Editing a nanobody against a Pseudomonas lysozyme inhibitor domain

A loop aspartate, lying just beyond a tyrosine-bearing strand, marked the site examined on the target, a C-type lysozyme inhibitor domain-containing protein from Pseudomonas. All structures and effects described here were predicted by modelling, and none was checked by experiment.

Target sequence: MKGLLALVALAALGGCSSMSSPQQNDPWNRWVCDSNAEVHWRYIDSAQKEVDVRLNQSDQVFRLKAEPGAASGTLYSNNVLAFVNKGSEGLIYWDATNDLIGRGCKAR

Starting nanobody: QVKLQESGGGLVQPGESLTLSCAVSVRIFSFERLGWYRQAPGKQREMVASIRRSGRLVYLDSVKGRFTVSRDNTKNTVKLQMNSLKPEDTAIYYCNARLLGDGDLYTYWGQGTQVTVSS

The predicted pose of the binder on its target:
């Protein structure tokens, strides 16, 4: 029943999906790539050093860290997944295998 | 056109060392990742060692402490020092480079060099 109390704080406050508490909510950004892959991502810190990423309808969350020295945009990666945020669009690929998941990923 | 040329593979005994070298036909300082993959017969290709543009190193757990990856931006080469070689290190080793271009990902592979460690 604690989840119900948290949902009351989040969901019952006048229909705002993000307004359950005075704390900062970190909603997911939903980007769709030219491949139709869906990238759900969010910053986890105010310095934008880390992001969480979920792919398509999966519940699996990948925590990625900013890699310094990227040529343009910001590269977030770990040993498994990499996400590039170029501001209005991005790129997502499997870091471990070099397999592209999608390019041209942007808000939809 | 980016070309990668490996050298330094061969047949060795367990416990011996080899140095693999990869010559890259363009300047390497712009690549986001340079490194080495390997593939043994009947197995999936796996990343062995890589170096990011920042200099951060990533190693396969089974080679940590035995293998060292390095780059020379002046000579446009990537090297893999392989010490304390074991029969399970037997594989074709591939040089790999990843370039993050303007909104796109480019991946380049060498032709591979065979490393065989006697059992």
């Amino acid at each position: 029943m604690k989840g119900l109390l948290a949902l009351v704080a989040l969901a019952a406050l006048g229909g705002c999906s993000s307004m359950s508490s005075p704390q900062q909510n970190d909603p997911w950004n939903r980007w769709v790539c030219d491949s139709n892959a869906e990238v759900h991502w969010r910053y986890i810190d105010s310095a934008q050093k880390e992001v969480d990423v979920r792919l398509n309808q999966s519940d699996q969350v990948f925590r990625l860290k900013a890699e310094p020295g990227a040529a343009s945009g910001t590269l977030y990666s770990n040993n498994v997944l990499a996400f590039v945020n170029k501001g209005s669009e991005g790129l997502i690929y499997w870091d471990a295998t070099n397999d592209l998941i999608g390019r041209g990923c942007k808000a939809r | 056109q980016v070309k990668l040329q490996e050298s330094g593979g061969g047949l060795v005994q367990p416990g011996e060392s080899l140095t693999l070298s990869c010559a890259v036909s363009v300047r390497i300082f712009s690549f986001e990742r340079l490194g080495w993959y390997r593939q043994a017969p009947g197995k999936q290709r796996e990343m062995v060692a890589s170096i990011r543009r920042s200099g951060r190193l990533v190693y396969l757990d089974s080679v940590k402490g035995r293998f060292t990856v390095s780059r020379d931006n002046t000579k446009n080469t990537v090297k893999l020092q392989m010490n304390s070689l074991k029969p399970e290190d037997t594989a074709i080793y591939y040089c790999n480079a990843r370039l993050l271009g303007d909104g796109d990902l480019y991946t380049y592979w060498g032709q591979g060099t065979q490393v065989t460690v006697s059992s």

Numbering is sequential along each chain rather than by an antibody scheme. In the starting model, binder R33, R52 and R98 formed salt bridges with that aspartate, target D95. Binder CDR2 lay along the target loop beginning at E67, while CDR3 covered strand residues V84, L91 and Y93 and reached target R103. Each candidate was made from, and compared with, the reference, meaning the best design up to that point. Edited residues are always the binder's.

Candidate 1 carried E32->P in CDR1, where the glutamate had rested against target L75. The edit was predicted to destabilize the complex greatly, and no reliable binding arrangement emerged. Proline restricts the backbone and lacks an amide hydrogen, so it may have distorted the loop beside binder R33.

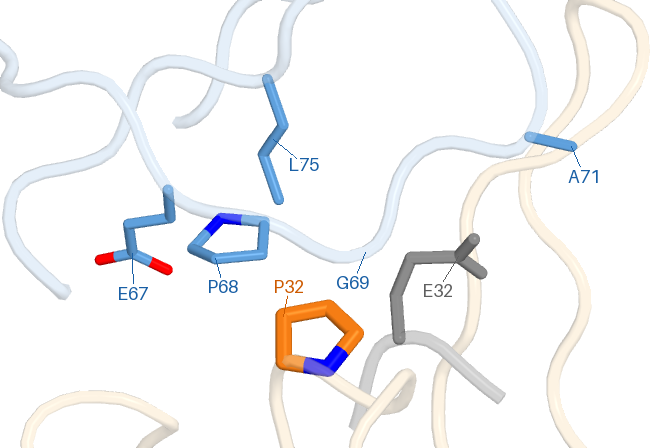
E32->P near target E67, P68, G69, A71 and L75, with the old side chain gray, the new one orange and target residues blue. These views use one predicted model apiece and draw its polar contacts as dashes; the text counts only contacts that most of the models share.

Candidate 2 combined R52->V, S54->N and R56->Y in CDR2. Both arginines had paired with target E67, R52 also with D95, and the serine had touched P68. Much weaker binding was predicted, with no dependable placement. Removing both positive charges opposite an acidic patch may have been costly, although the edits were not separated.

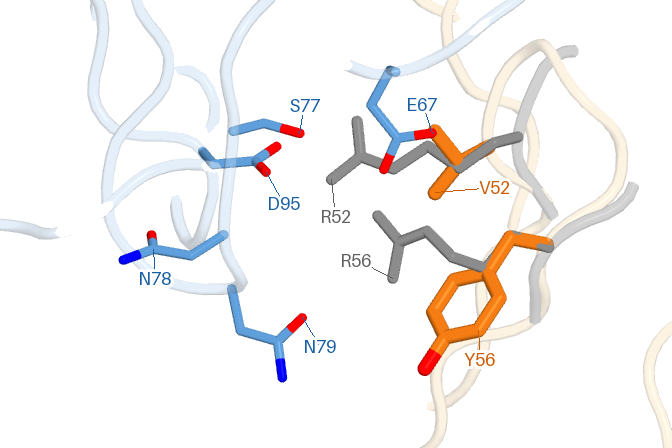
R52->V and R56->Y, laid onto the reference pose, near target E67, N79 and D95.

Candidate 3 made the single edit R52->T, replacing the arginine that bridged target E67 and D95. It was predicted to bind far more tightly and became the reference. Threonine packed against E67 and hydrogen-bonded to it, and binder S54 also bonded to E67. Binder R98 gained a bond to the D95 backbone as R33 lost one, and binder L100 moved from target V84 to L75. A short hydroxyl side chain may have suited E67 while easing the crowding of arginines around D95.

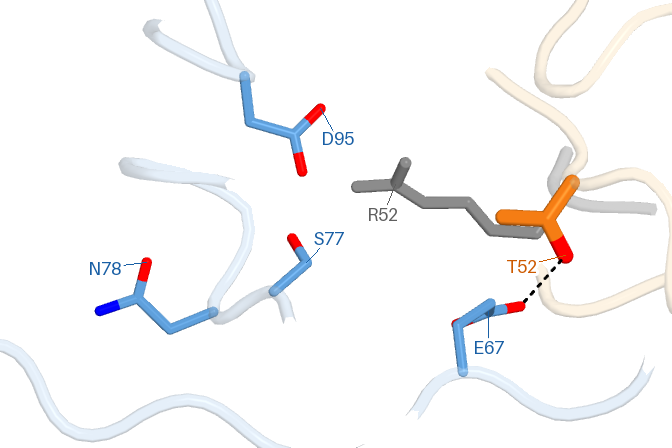
R52->T near target E67, S77, N78 and D95.

Candidate 4 introduced R98->K in CDR3. The arginine had lain against target Y93, engaged both the side chain and backbone of D95, and hydrogen-bonded to N98. Although the charge was kept, the complex was predicted to be strongly destabilized and could not be modelled with confidence. Lysine lacks the flat guanidinium group, which probably supported several bonds at once in this setting.

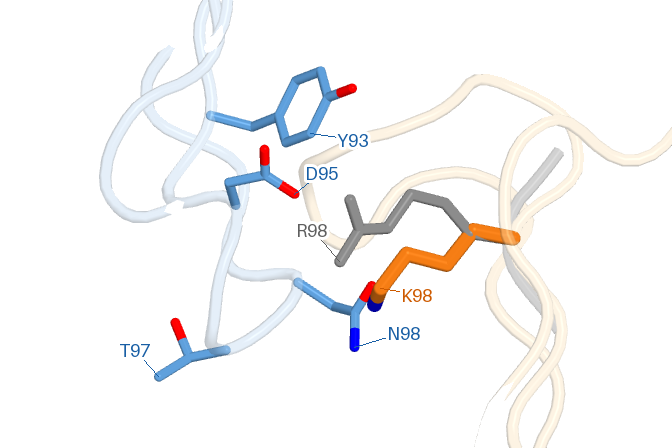
R98->K, laid onto the reference pose, near target Y93, D95, T97 and N98.

Candidate 5 brought together R98->V, L99->R and L105->V. R98 had engaged target Y93, D95 and N98, L105 had packed against Y93 and N98, and L99 had no consistent partner. This design was predicted to bind much more weakly, and its position was uncertain. Shortening two neighbors of Y93 together may have left too little support in this background.

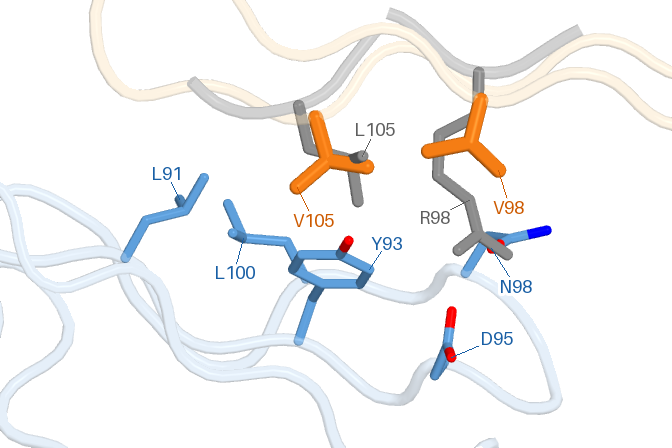
R98->V and L105->V near target L91, Y93, D95, N98 and L100.

In candidate 6, the edits were T52->D, S54->N and L100->I. The threonine and serine had hydrogen-bonded to target E67, and the leucine had touched L75 and Y93. A large destabilization was predicted, without a trustworthy pose. Aspartate next to E67 would be expected to repel it, though the other edits could have contributed.

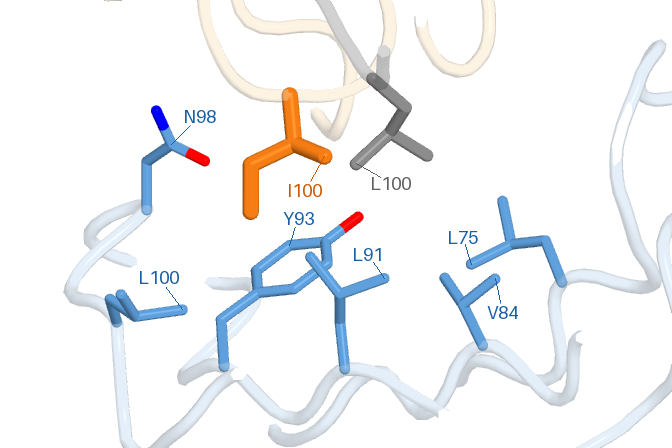
L100->I near target L75, V84, L91 and Y93.

Candidate 7 comprised V58->S, L105->F and T107->S, at residues that had touched target N79, Y93 with N98, and N98, respectively. It was predicted to bind more weakly. S58 hydrogen-bonded to N79 and F105 spread across target L91, Y93, N98 and L100, but S107 only grazed N98. Binder T52 lost E67, and binder E32 came close to the like-charged D95. Those changes may have outweighed the broader aromatic packing.

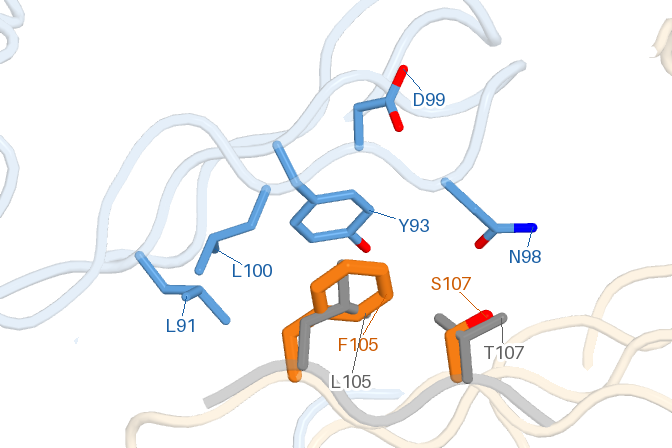
L105->F and T107->S near target L91, Y93, N98 and L100.

Candidate 8 isolated T107->A, at a CDR3 threonine that had packed against target N98. The edit was predicted to destabilize the complex severely, leaving no credible arrangement. The loss of this modest contact did not readily explain so large an effect.

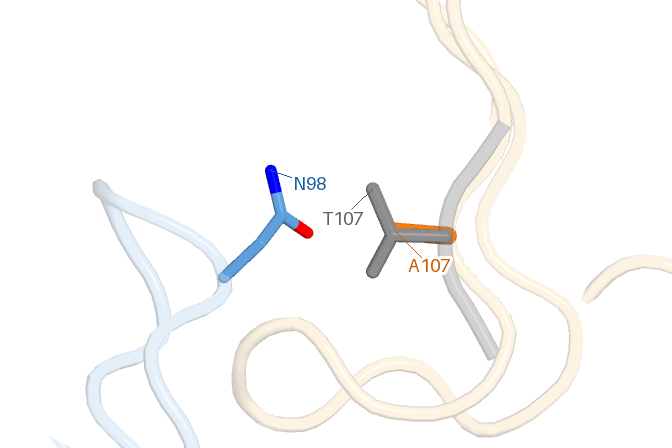
T107->A, laid onto the reference pose, near target N98.

Candidate 9 joined E32->M, V58->T and R98->V. The original residues had contacted target L75, N79 and the group of Y93, D95 and N98, respectively. Predicted binding was far weaker, and the nanobody had no well-defined position. Valine could not reproduce the arginine's polar bonds, a possible cause that was not separated from the other edits.

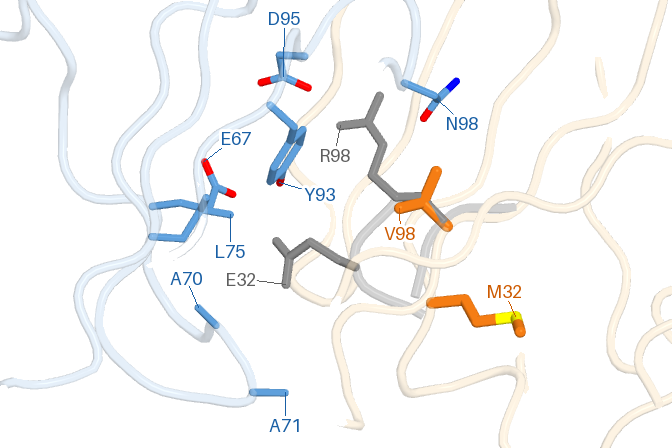
R98->V and E32->M, laid onto the reference pose, near target A70, L75, Y93, D95 and N98.

Candidate 10 carried E32->Y, T52->V and R98->L, replacing residues that had touched target L75, bonded to E67 and paired with D95, respectively. It too was predicted to destabilize the complex greatly, with no reliable pose. Valine and leucine offered no hydrogen-bond donors to the two acids, which may have left them poorly satisfied.

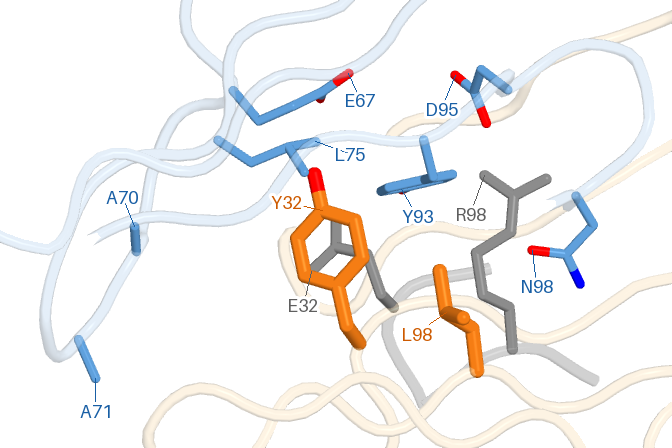
R98->L and E32->Y near target E67, L75, Y93, D95 and N98.

Candidate 11 edited CDR3 with R98->Y, G103->R and L105->I. R98 had paired with target D95, G103 had only brushed target K86, L91 and R103, and L105 had rested on Y93 and N98. The model predicted much weaker binding. Y98 bonded to target Y93, I105 still touched that ring, and the new arginine formed salt bridges with target D34 and E89. However, position 98 no longer engaged D95, and binder L100 left L75 and Y93 for V84. The peripheral charge pairs apparently did not compensate for these central changes.

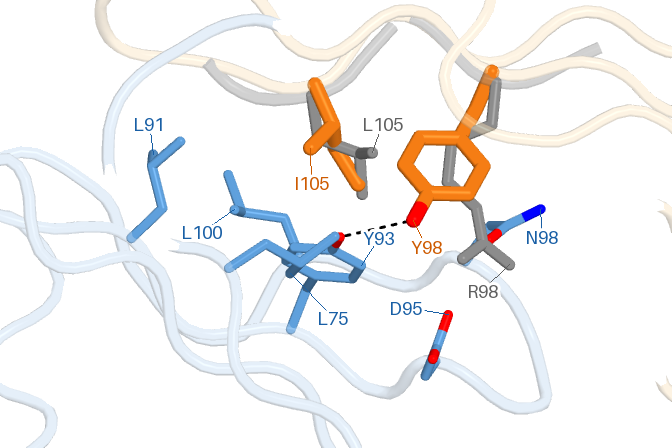
R98->Y and L105->I near target L91, Y93, D95 and N98.

Candidate 12 made the single edit R33->I, at the CDR1 arginine paired with target D95. A much less stable complex was predicted, and no placement was convincing. Isoleucine could not form the salt bridge, suggesting that this position needed a positive charge.

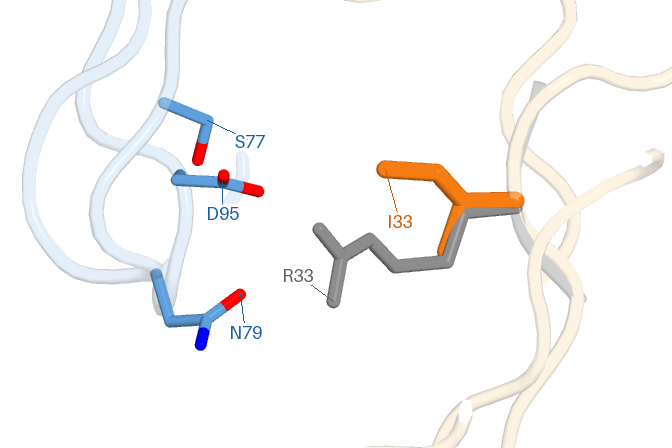
R33->I, laid onto the reference pose, near target S77, N79 and D95.

Candidate 13 combined L100->K, D104->N and L105->I. The leucines had flanked target Y93, and the aspartate had paired with target R103. The design was predicted to bind far more weakly, with its pose unresolved. Placing a charge against a nonpolar patch and neutralizing a salt bridge were both plausible causes.

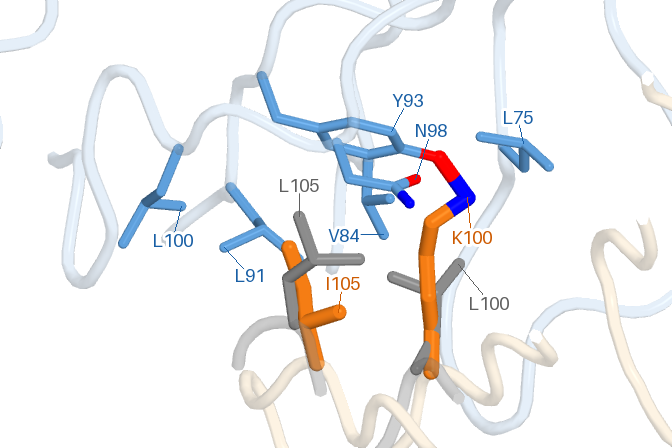
L100->K and L105->I near target L75, V84, L91 and Y93.

Candidate 14 introduced T52->K, R98->K and T107->H, where the reference had contacted target E67, the surroundings of D95, and N98. The set was predicted to destabilize the complex strongly. K52 paired with E67 and bonded to target S77, K98 retained D95 and N98, and H107 touched N98. The pose nevertheless shifted, and position 98 lost Y93 and the D95 backbone. Charge pairing alone seemed insufficient to preserve the fit.

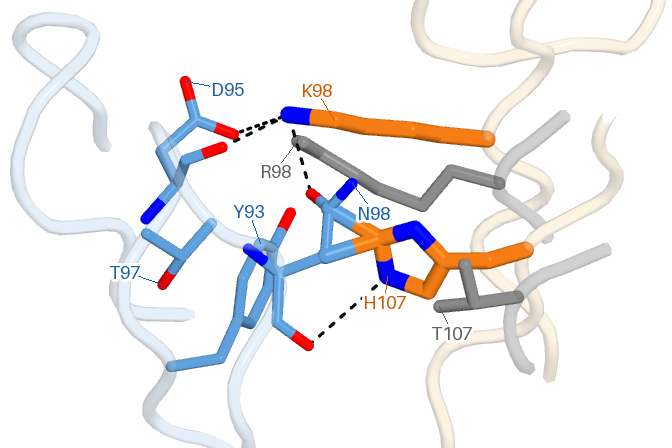
R98->K and T107->H near target Y93, D95, T97 and N98.

Candidate 15 placed rings at three positions through R33->Y, L100->F and G103->H. R33 had paired with target D95, L100 had packed on L75 and Y93, and G103 had made only glancing contact. Far weaker binding was predicted, without a dependable model of the interface. Loss of the charge at 33 was consistent with candidate 12, although added bulk may also have mattered.

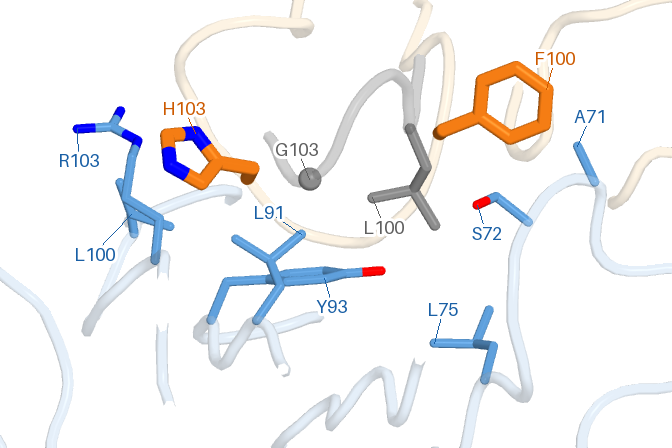
L100->F and G103->H, laid onto the reference pose, near target L75, L91, Y93 and R103.

Candidate 16 consisted of R33->K, T52->R and L105->V. R33 had paired with target D95, T52 had bonded to E67, and L105 had touched Y93 and N98. It was predicted to stabilize the complex and became the reference. K33 kept the salt bridge and added a bond to the D95 backbone, the restored R52 reached D95 and N79, and V105 packed on target L91. Lysine may have left more room than arginine for R52 beside D95, which would reconcile this result with candidate 3, but no edit was isolated.

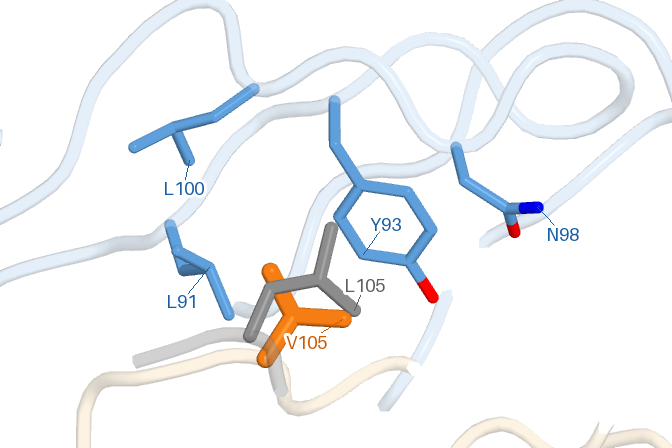
L105->V near target L91, Y93, N98 and L100.

Candidate 17 carried E32->H, R56->L and D102->W. E32 had touched target G69 and L75, R56 had engaged E67 and N79, and D102 had bonded to S72 and paired with K86. The prediction was for much weaker binding. H32 kept L75, L56 scarcely reached N79, and W102 lay against S72. Binder R52 picked up E67 and binder L100 gained a backbone bond to A71, but these probably could not offset the lost polar interactions.

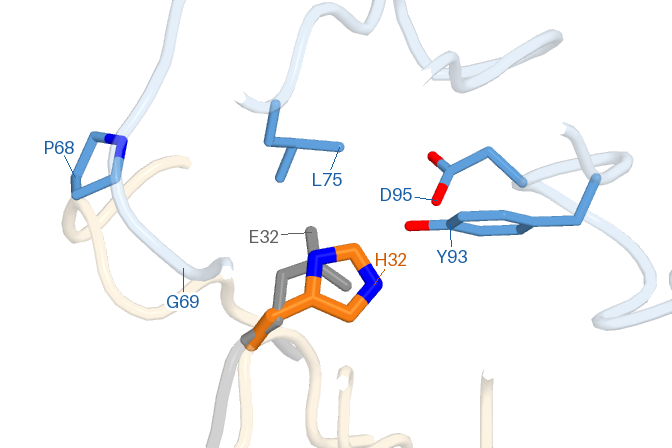
E32->H near target P68, G69, L75, Y93 and D95.

Candidate 18 altered CDR2 through R53->F, S54->R and R56->H. The first two residues had rested on target P68, and R56 had engaged E67 and N79. These edits were predicted to destabilize the complex greatly, and no pose was well supported. Histidine was probably a poor partner for E67, and a long side chain at 54 may have crowded the loop.

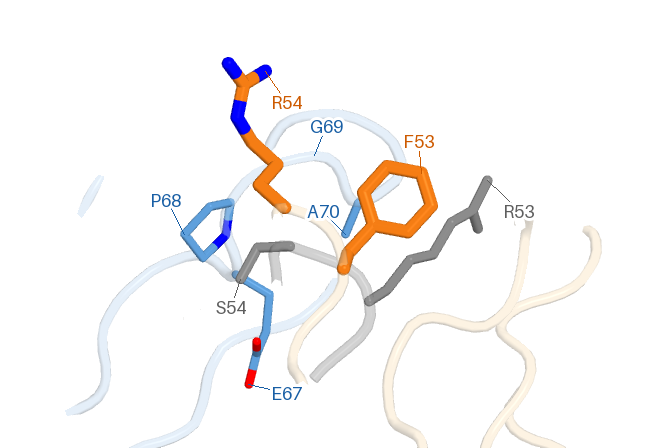
R53->F and S54->R near target E67, P68, G69 and A70.

Candidate 19 combined R98->V, L99->R and T107->A. R98 had engaged target Y93, D95 and N98, L99 had no lasting contact, and T107 had touched N98. It was predicted to bind more tightly and became the reference. V98 and A107 both packed against target N98, binder N96 gained a hydrogen bond to it, and V105 reached target L100. R99 still lacked a steady partner. These edits had all appeared in weaker designs, candidates 5 and 8, but here K33 and R52 both paired with D95 and may have made the arginine at 98 dispensable.

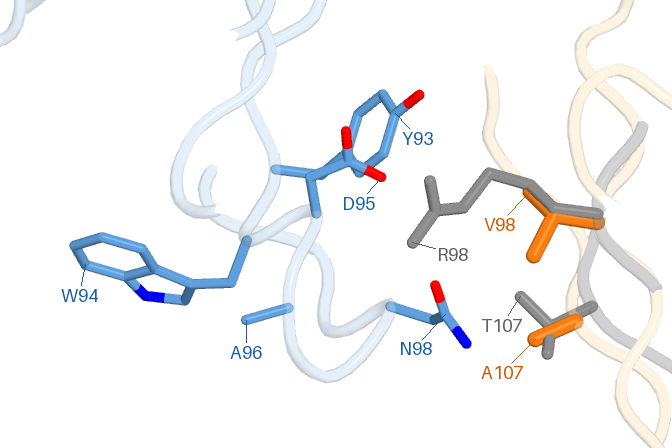
R98->V and T107->A near target Y93, D95, A96 and N98.

Candidate 19 was the best design overall, with a confidently modelled interface and far tighter predicted binding than the start. Its net edits were R33->K, R98->V, L99->R, L105->V and T107->A.

Final nanobody: QVKLQESGGGLVQPGESLTLSCAVSVRIFSFEKLGWYRQAPGKQREMVASIRRSGRLVYLDSVKGRFTVSRDNTKNTVKLQMNSLKPEDTAIYYCNAVRLGDGDVYAYWGQGTQVTVSS

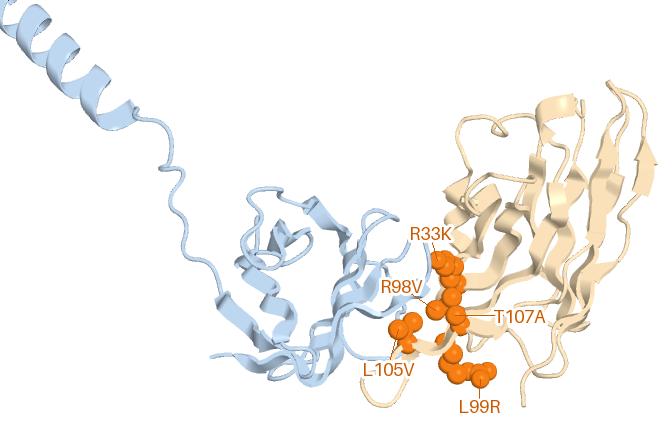
The final complex, with the target pale blue, the binder pale orange and side chains that differ from the start shown as orange spheres.

The predictions favored two positive side chains at target D95, supplied in the end by binder K33 and R52, with R56 serving target E67 and N79. Threonine at 52 was favored while arginines occupied 33 and 98. Around target N98, the preferred design placed hydrogen bonds from binder K33, Y37 and N96 beside small nonpolar residues at 98 and 107. It covered target Y93 with aliphatic binder L100 and V105, kept binder E32 against A70, A71 and L75, and paired binder D104 with target R103.

The predictions disfavored proline at 32, an uncharged residue at 33, and trimming 98 or 107 in the background containing R33 and T52. Designs with an acid at 52, without arginine at 56, or with new aromatic rings in CDR3 also fared poorly, although those edits always came with others. On the whole, the models favored balancing charge around D95 and keeping CDR3 compact over simply adding contacts.